# Editing a minibinder against an HNH domain-containing protein

The target is an HNH domain-containing protein, or possibly one domain of it.

Target sequence: MKQISTKQAQRNREVARIKKALPPYCAICGKPMSDAAHLVPKSEYPEHYTNPLNIVGLCRECHNKYDDNLAFRQRQKRLIERVKSFDECAANRYFRL

Starting minibinder: QEELEKLKKEIKAAVAAILAARGMDFGDYSEEEQRIILLNNKDTMRNLIENNGIEKLEDQPLKAFKKMRDAFKKHEDLLDELEKELLKQ

Computed backbone of the complex, before any changes:
Amino acid sequence: MKQISTKQAQRNREVARIKKALPPYCAICGKPMSDAAHLVPKSEYPEHYTNPLNIVGLCRECHNKYDDNLAFRQRQKRLIERVKSFDECAANRYFRL
Amino acid sequence: QEELEKLKKEIKAAVAAILAARGMDFGDYSEEEQRIILLNNKDTMRNLIENNGIEKLEDQPLKAFKKMRDAFKKHEDLLDELEKELLKQ
Repeated sequence: MKQISTKQAQRNREVARIKKALPPYCAICGKPMSDAAHLVPKSEYPEHYTNPLNIVGLCRECHNKYDDNLAFRQRQKRLIERVKSFDECAANRYFRL
Repeated sequence: QEELEKLKKEIKAAVAAILAARGMDFGDYSEEEQRIILLNNKDTMRNLIENNGIEKLEDQPLKAFKKMRDAFKKHEDLLDELEKELLKQ
């Protein structure tokens, strides 16, 4: 069993604090949020899993569309700029810019 | 520049009220955490304004979000500069 690092434990606590403070509305459509969603996925960008800038609140419908529909994801200009601010290469790849 | 600081103060006050309504204290967050919280509220508010969503919602904390909406509409020409400032590390 591997222990998590002190830096990872601190980042996990920061993420949890940011999740609690998310506005209760979807960042895409304004309907009530139901999910804390990752802007780039853990499976492809594990280095951003604990990045608080990588977390937004979405309703379930927008979360599913964002994850599953490239054209929908590409239209989210403000979210794209946010990913660019912490990883321009990830933004270029994930949004097919 | 003085107007940007006024916008930041108005948004901080609204965010503090939103968090207080949920039993949380904005002042307990670090400066870095506060910037991310402000960024999240800014993005949500711009989207709500563009979609007219907040006027149709009866969800809490509506009063504080209306206050923030009014600040955003009043200072609409500063929103891009605010975003640049909030994205700085």

All structures and outcomes here are computed predictions, and real binding may differ.

## The target's G30 loop and the ends of binder helix 3

What does G53R+F65H do to the starting design? The mutant is more likely to bind, by the model, and becomes the best design so far. Binder G53, in a loop, has no lasting contact, whereas arginine lies against target G30 and K31 and hydrogen bonds to the G30 backbone. In helix 3, histidine gives up phenylalanine's contacts with target P23 and P24 and only grazes Y25. The arginine's new reach is a plausible explanation, though the edits arrive together.

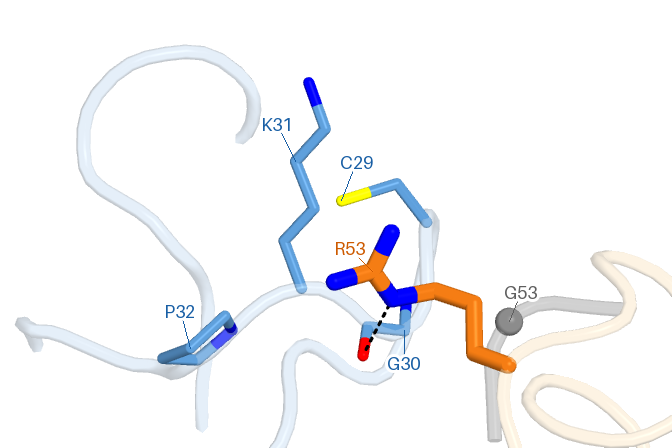
G53R beside target C29, G30, K31 and P32, with the old side chain gray, the new one orange and target residues blue. These views use one predicted model apiece and draw its polar contacts as dashes; the text counts only contacts that most of the models share.

How does R22L+N41G compare with that design? It underperforms badly in silico and is dropped. Binder R22, in helix 1, normally hydrogen bonds to the backbone of target K20 and L22, while binder N41, in helix 2, rests against target P23. Leucine's side chain cannot form those bonds, and glycine tends to loosen a helix. The model no longer places the binder with confidence, so the new contacts are unknown.

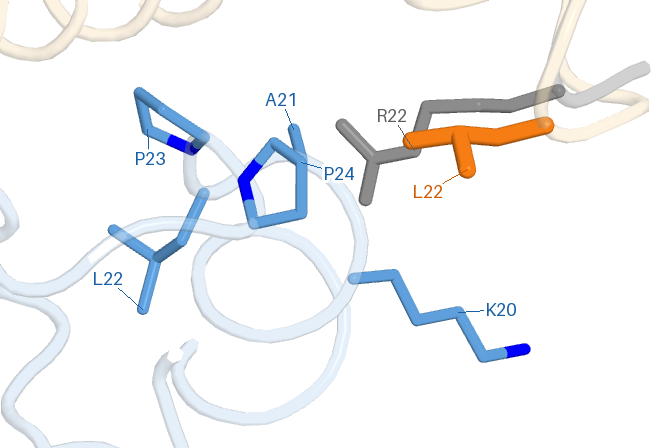
Binder R22L with target K20, A21, L22, P23 and P24.

What about swapping isomers, with I37L+L87I? The model rates this mutant less likely to bind, so it is set aside. Position 37, in binder helix 2, shifts from target A21 to I18. Position 87, in helix 3, keeps target S85 but loses R82, and binder E32 ends up near the like-charged target E14. Hydrophobicity is almost unchanged, which suggests that shape matters at one or both positions.

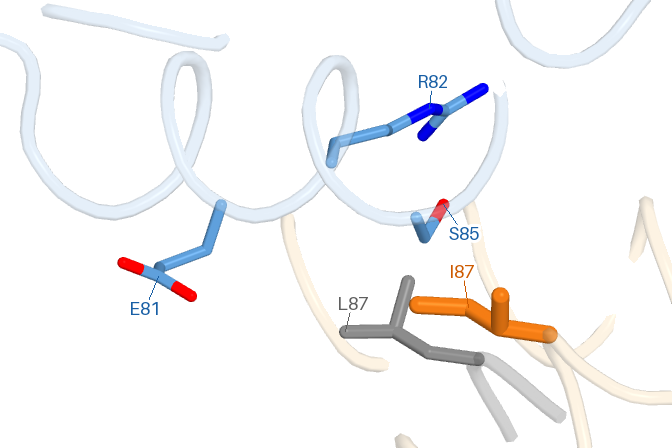
L87I with target E81, R82 and S85.

## Binder helix 2 and its neighbours

What happens with N47A? The mutant outperforms the best design so far by a wide margin in silico and takes its place. Binder N47, in helix 2, hydrogen bonds to the backbone of target C26, A27 and I28. Alanine gives up those bonds and nestles against A27 and I28, while the backbone of binder E58 gains a hydrogen bond to target Y25. A small, helix-friendly side chain may let the surfaces fit more closely, without the cost of stripping water from an amide.

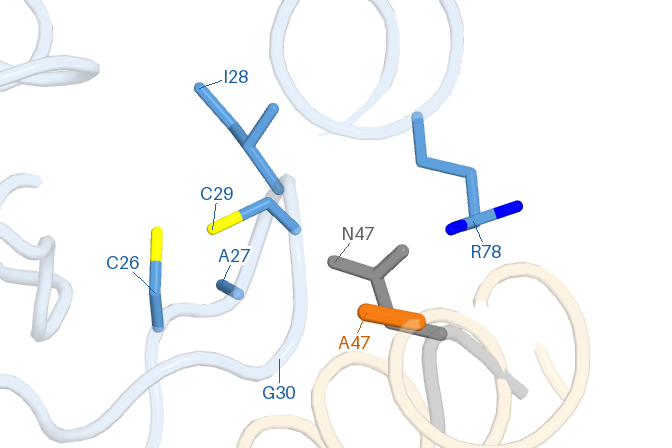
N47A with target C26, A27, I28, C29, G30 and R78.

With alanine in place, how does N41H+L87M fare? It is less likely to bind, by the model, and is not kept. Binder H41 retains the contact with target P23 and adds a hydrogen bond to the A21 backbone. Binder L87, however, spans target E81, R82 and S85, and methionine touches only R82. Binder N51 and E58 also lose their hydrogen bonds to target C29 and Y25. These losses may outweigh the new bond.

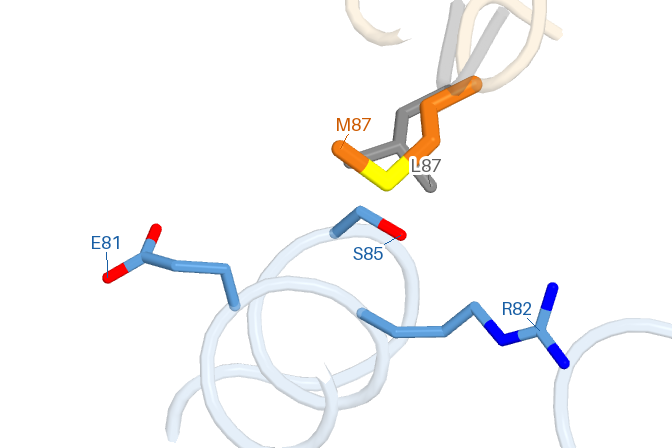
L87M with target E81, R82 and S85.

What follows from placing two glycines, I36G+R53G? In silico, the mutant falls far behind and is discarded. Binder I36, in helix 2, sits against target I18 and P52, whereas glycine only skims P52 and L53. Returning binder position 53 to glycine removes its hold on target G30 and K31. Separate parts of the interface thin out at once, so the loss cannot be assigned to either edit.

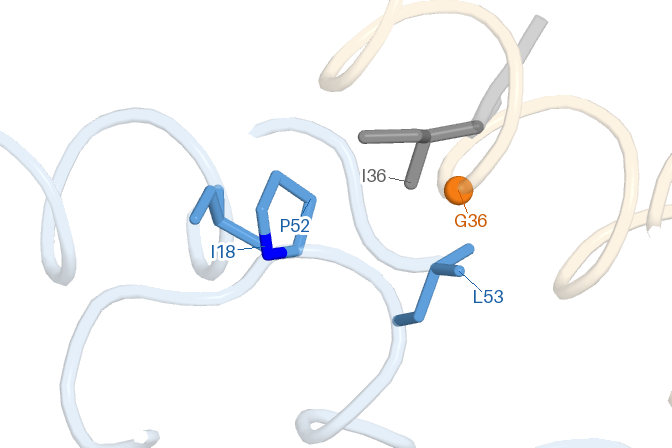
I36G with target I18, P52 and L53.

## Around target R17 and Y25

What does Y29D do next to the target's positively charged R17? It underperforms in silico, leaving the best design so far unchanged. Binder Y29, in the loop after helix 1, leans on R17, but aspartate makes no lasting contact. Binder D28 also loses its backbone hydrogen bond to R17, and binder M24 and E33 slip off target K20 and I18. A broad ring apparently supports this region better than a short acid, despite the complementary charge.

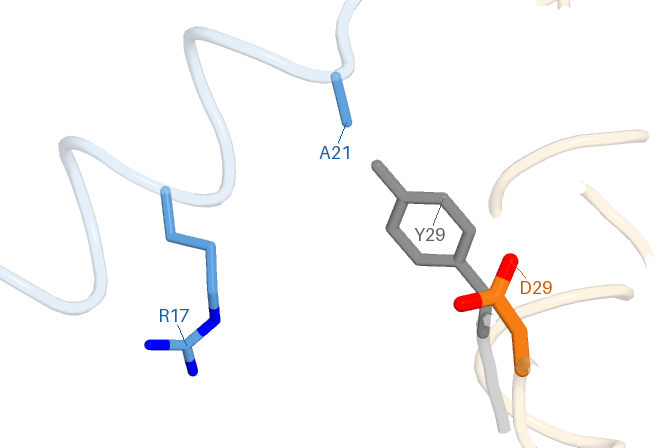
Y29D with target R17 and A21.

How do the hydrophobic swaps L57V+L87M turn out? By the model, they leave the binder less likely to bind, and neither is carried forward. Valine at binder loop position 57 still touches target Y25, and this time M87 keeps target E81, R82 and S85. Binder N51 even gains a hydrogen bond to the target I28 backbone. The contacts do not explain the decline.

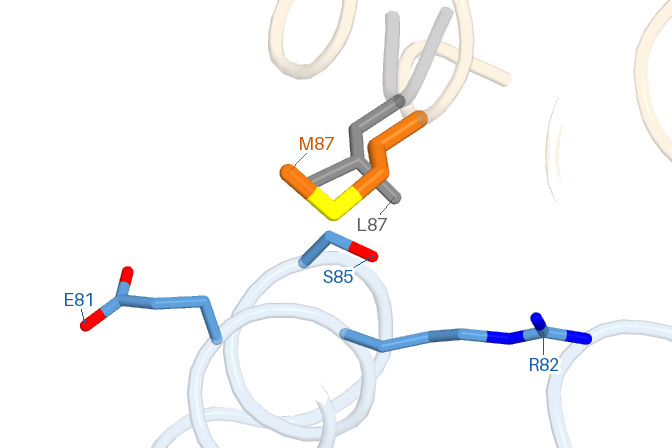
L87M with target E81, R82 and S85.

## The binder's first loop and the residues flanking it

What is the effect of R22H+E33D? The mutant is about as likely to bind, by the model, so the best design so far stands. Histidine loses binder R22's hydrogen bonds to the target backbone. In helix 2, the shorter D33 keeps target I18 but loses the salt bridge to R17 and sits near the like-charged E14. New contacts may compensate, including a hydrogen bond from binder Y29 to the R17 backbone. Neither original side chain appears indispensable.

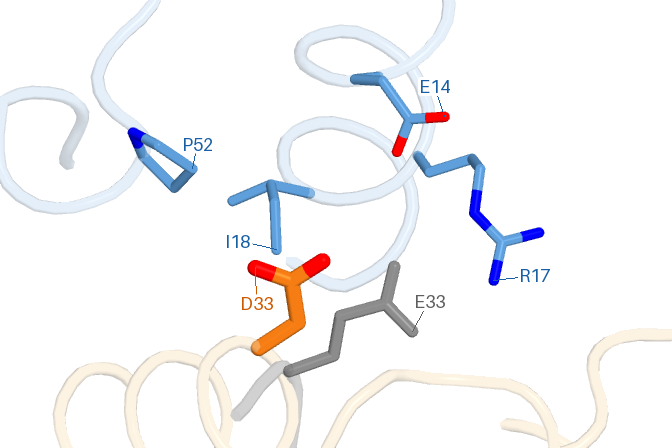
E33D with target E14, R17, I18 and P52.

Does M24E+H65F change the picture? It performs about the same in silico and is not adopted. Binder M24 touches target K20 and A21, and glutamate trades the A21 contact for a salt bridge with K20. Restoring binder F65 brings a contact with target Y25 that histidine no longer makes, while binder E58 loses its bond to Y25. The changes may offset each other, or each may matter little.

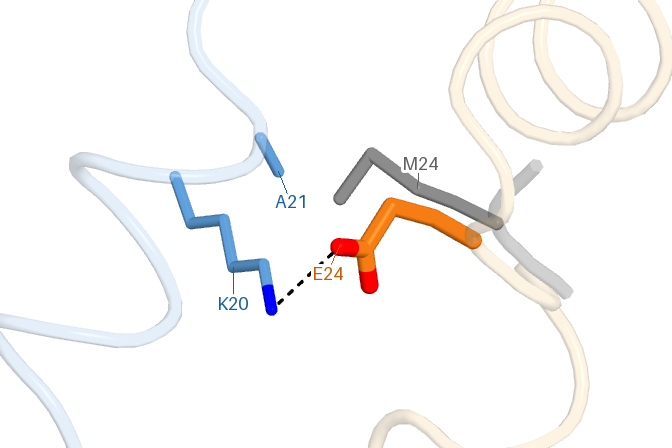
M24E with target K20 and A21.

What if Y29F removes just a hydroxyl? The model finds it about equally likely to bind, and tyrosine stays. Phenylalanine keeps the binder's contact with target R17 and also reaches A21. Taken with Y29D, this suggests that the ring does the useful work, offering a flat surface to the long arginine side chain.

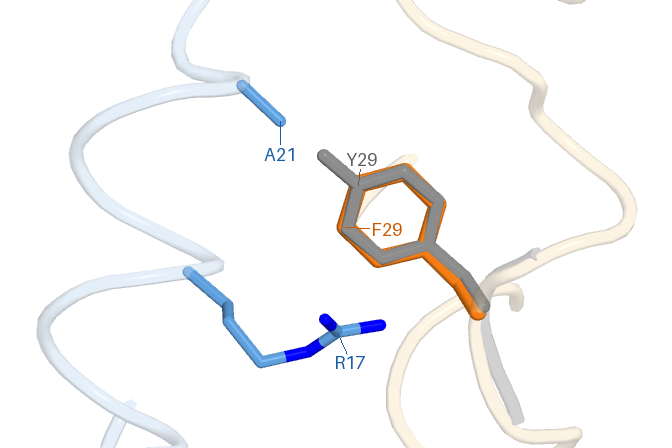
Y29F with target R17 and A21.

How does N40F+R53Q compare? This mutant underperforms in silico and is left behind. Binder N40, in helix 2, touches target P23 and hydrogen bonds to R82. Phenylalanine reaches target I18, L22, P23 and I55 but cannot make that bond, and binder K42 moves near the like-charged R82. Binder Q53 still touches target G30 but loses K31 and the backbone bond. Extra hydrophobic contact may not repay these polar losses, though either edit could be responsible.

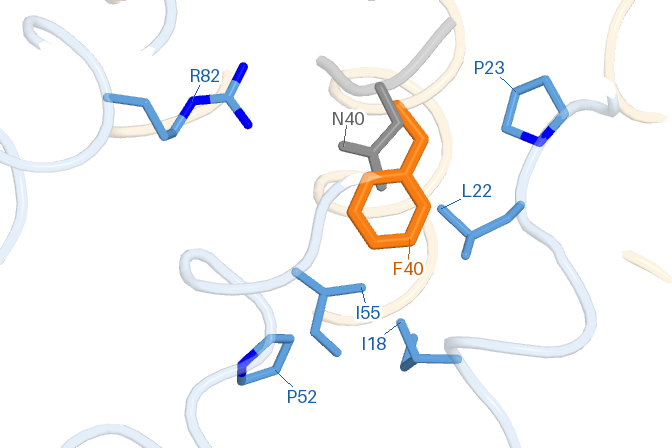
N40F with target I18, L22, P23, P52, I55 and R82.

What does trimming helix 1 with L19A do? The mutant is far less likely to bind, by the model, so leucine remains. Binder L19 only brushes target A21, and alanine makes no lasting contact, a difference that hardly explains so large a drop. Binder M24 also loses A21, binder R53 moves its backbone bond from target G30 to C29, and binder E33 approaches the like-charged target E14. Perhaps leucine supports the binder's own fold and so positions other residues.

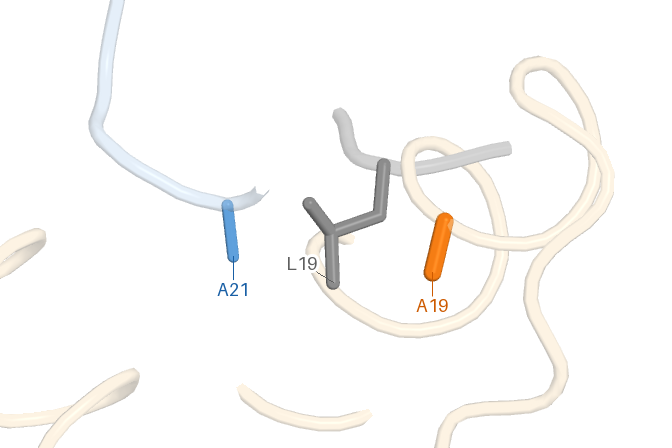
L19A with target A21.

And E32L, near the start of helix 2? In silico it comes out roughly level, and is not retained. Neither glutamate nor leucine holds a contact with the target, although binder I36 picks up target L53. Position 32 seems to lie outside the working interface, where changing from charged to hydrophobic makes little difference.

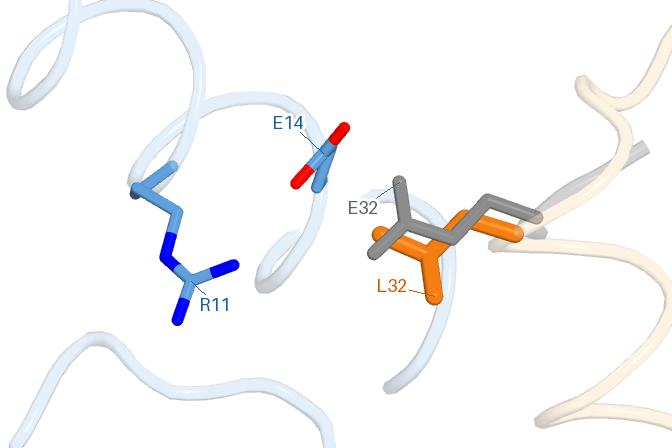
E32L with target R11 and E14.

## Facing target R78, R82 and K31

What comes of E50W+L87V? The mutant underperforms heavily in silico and is dropped. Binder E50, in helix 2, forms a salt bridge with target R78, while tryptophan finds no stable partner. The shorter V87 keeps target S85 but loses E81 and R82. Binder K42 and R46 both lie near R78 in the best design so far, so E50 may help offset a crowd of positive charges. The pairing leaves each edit's share uncertain.

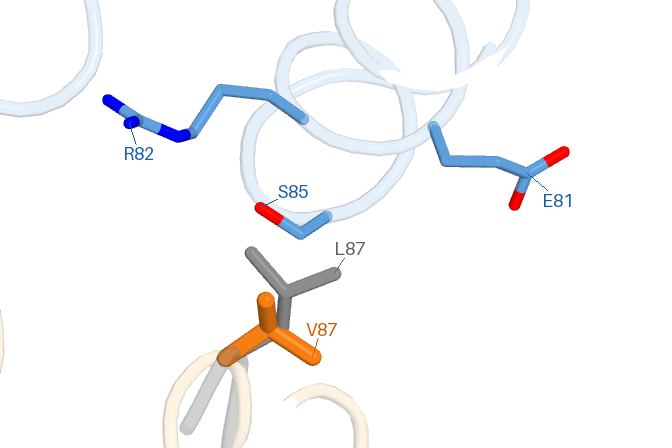
L87V with target E81, R82 and S85.

Where does D43Q+Q60K land? The model sees little change in how likely it is to bind, and the best design so far holds. Binder D43, in helix 2, exchanges its salt bridge with target R82 for glutamine's hydrogen bond. Lysine at binder loop position 60 loses glutamine's contact with target Y25, while binder K42 moves away from target R78. A neutral polar partner for R82 seems adequate in this combination.

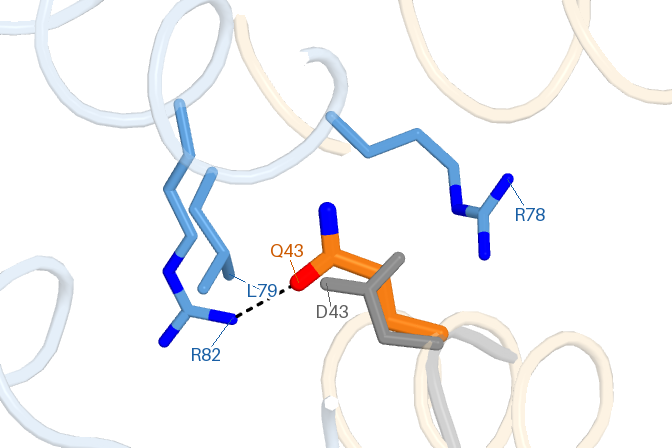
D43Q with target R78, L79 and R82.

What happens when L39Q puts another polar group near target R82? The binder becomes less likely to bind, by the model, and the edit is not kept. Binder L39, in helix 2, rests against R82, whereas glutamine makes only glancing contact with it and with target L53. Arginine has a hydrocarbon stem as well as a charged tip, and leucine probably suits that stem better.

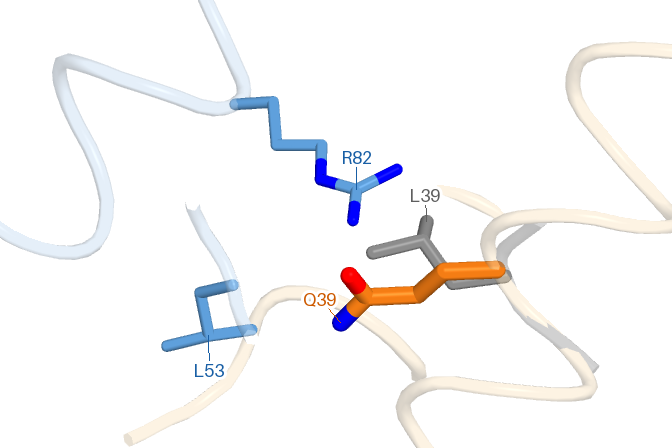
L39Q with target L53 and R82.

What does reversing a charge with R53E do beside target K31? It underperforms in silico, so arginine stays. Binder E53 touches target G30 and forms a salt bridge with K31, but loses arginine's hydrogen bond to the G30 backbone. Arginine can donate to a backbone carbonyl and glutamate cannot, so that bond may be worth more than an exposed charge pair. The glycine and glutamine mutants lack it too.

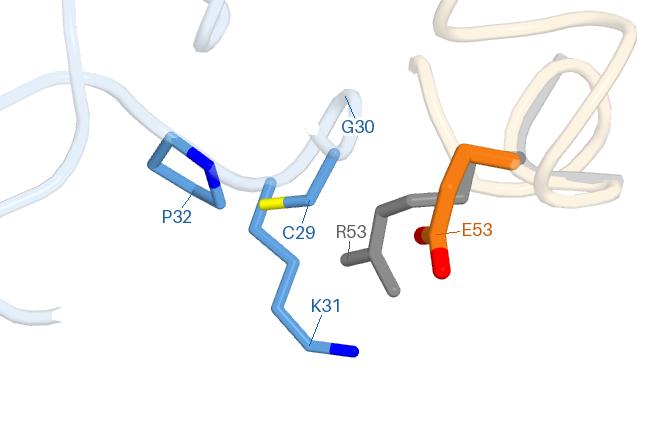
R53E with target C29, G30, K31 and P32.

## What the target wants from a binder

The best design overall carries N47A+G53R+F65H. By the model, it is far more likely to bind than the starting design, and its interface is predicted with confidence.

Final sequence: QEELEKLKKEIKAAVAAILAARGMDFGDYSEEEQRIILLNNKDTMRALIENNRIEKLEDQPLKAHKKMRDAFKKHEDLLDELEKELLKQ

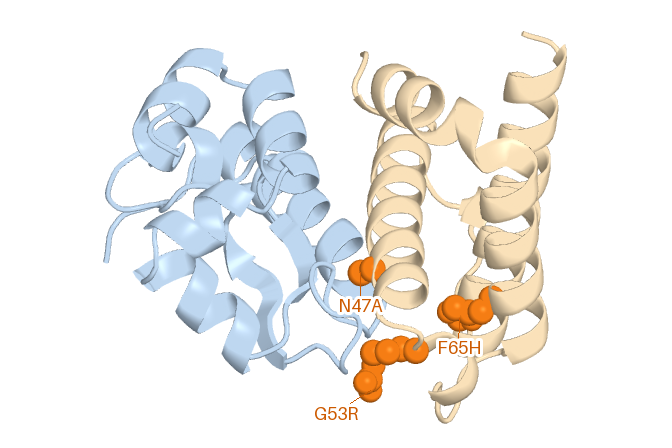
The final complex, with the target pale blue, the binder pale orange and side chains that differ from the start shown as orange spheres.

The predictions favor a binder whose helix 2 carries most of the interface, with support from the loops on either side. The clearest preferences are a small alanine at binder position 47, against target A27 and I28, and an arginine at 53 that reaches the target G30 backbone. They also favor an aromatic ring at 29 beside target R17, leucine at 39 against target R82, and leucine at 19 despite its faint direct contact.

Paired edits give more tentative support to keeping binder I36 against target I18 and P52, N40 bonded to target R82, and E50 opposite target R78. The same goes for binder I37, N41, L57 and L87. Every mutant replacing L87 fares worse, but each carries a second edit. Binder position 32 looks tolerant, and 22, 24, 33, 43, 60 and 65 accept certain paired changes without gain.

The predictions argue against shrinking the supporting hydrophobic side chains, and more tentatively against glycine in helix 2. They also discourage adding an acid merely because a target arginine or lysine is close, since Y29D and R53E both fall short. On this surface, the model appears to reward a close fit more than additional polar contacts.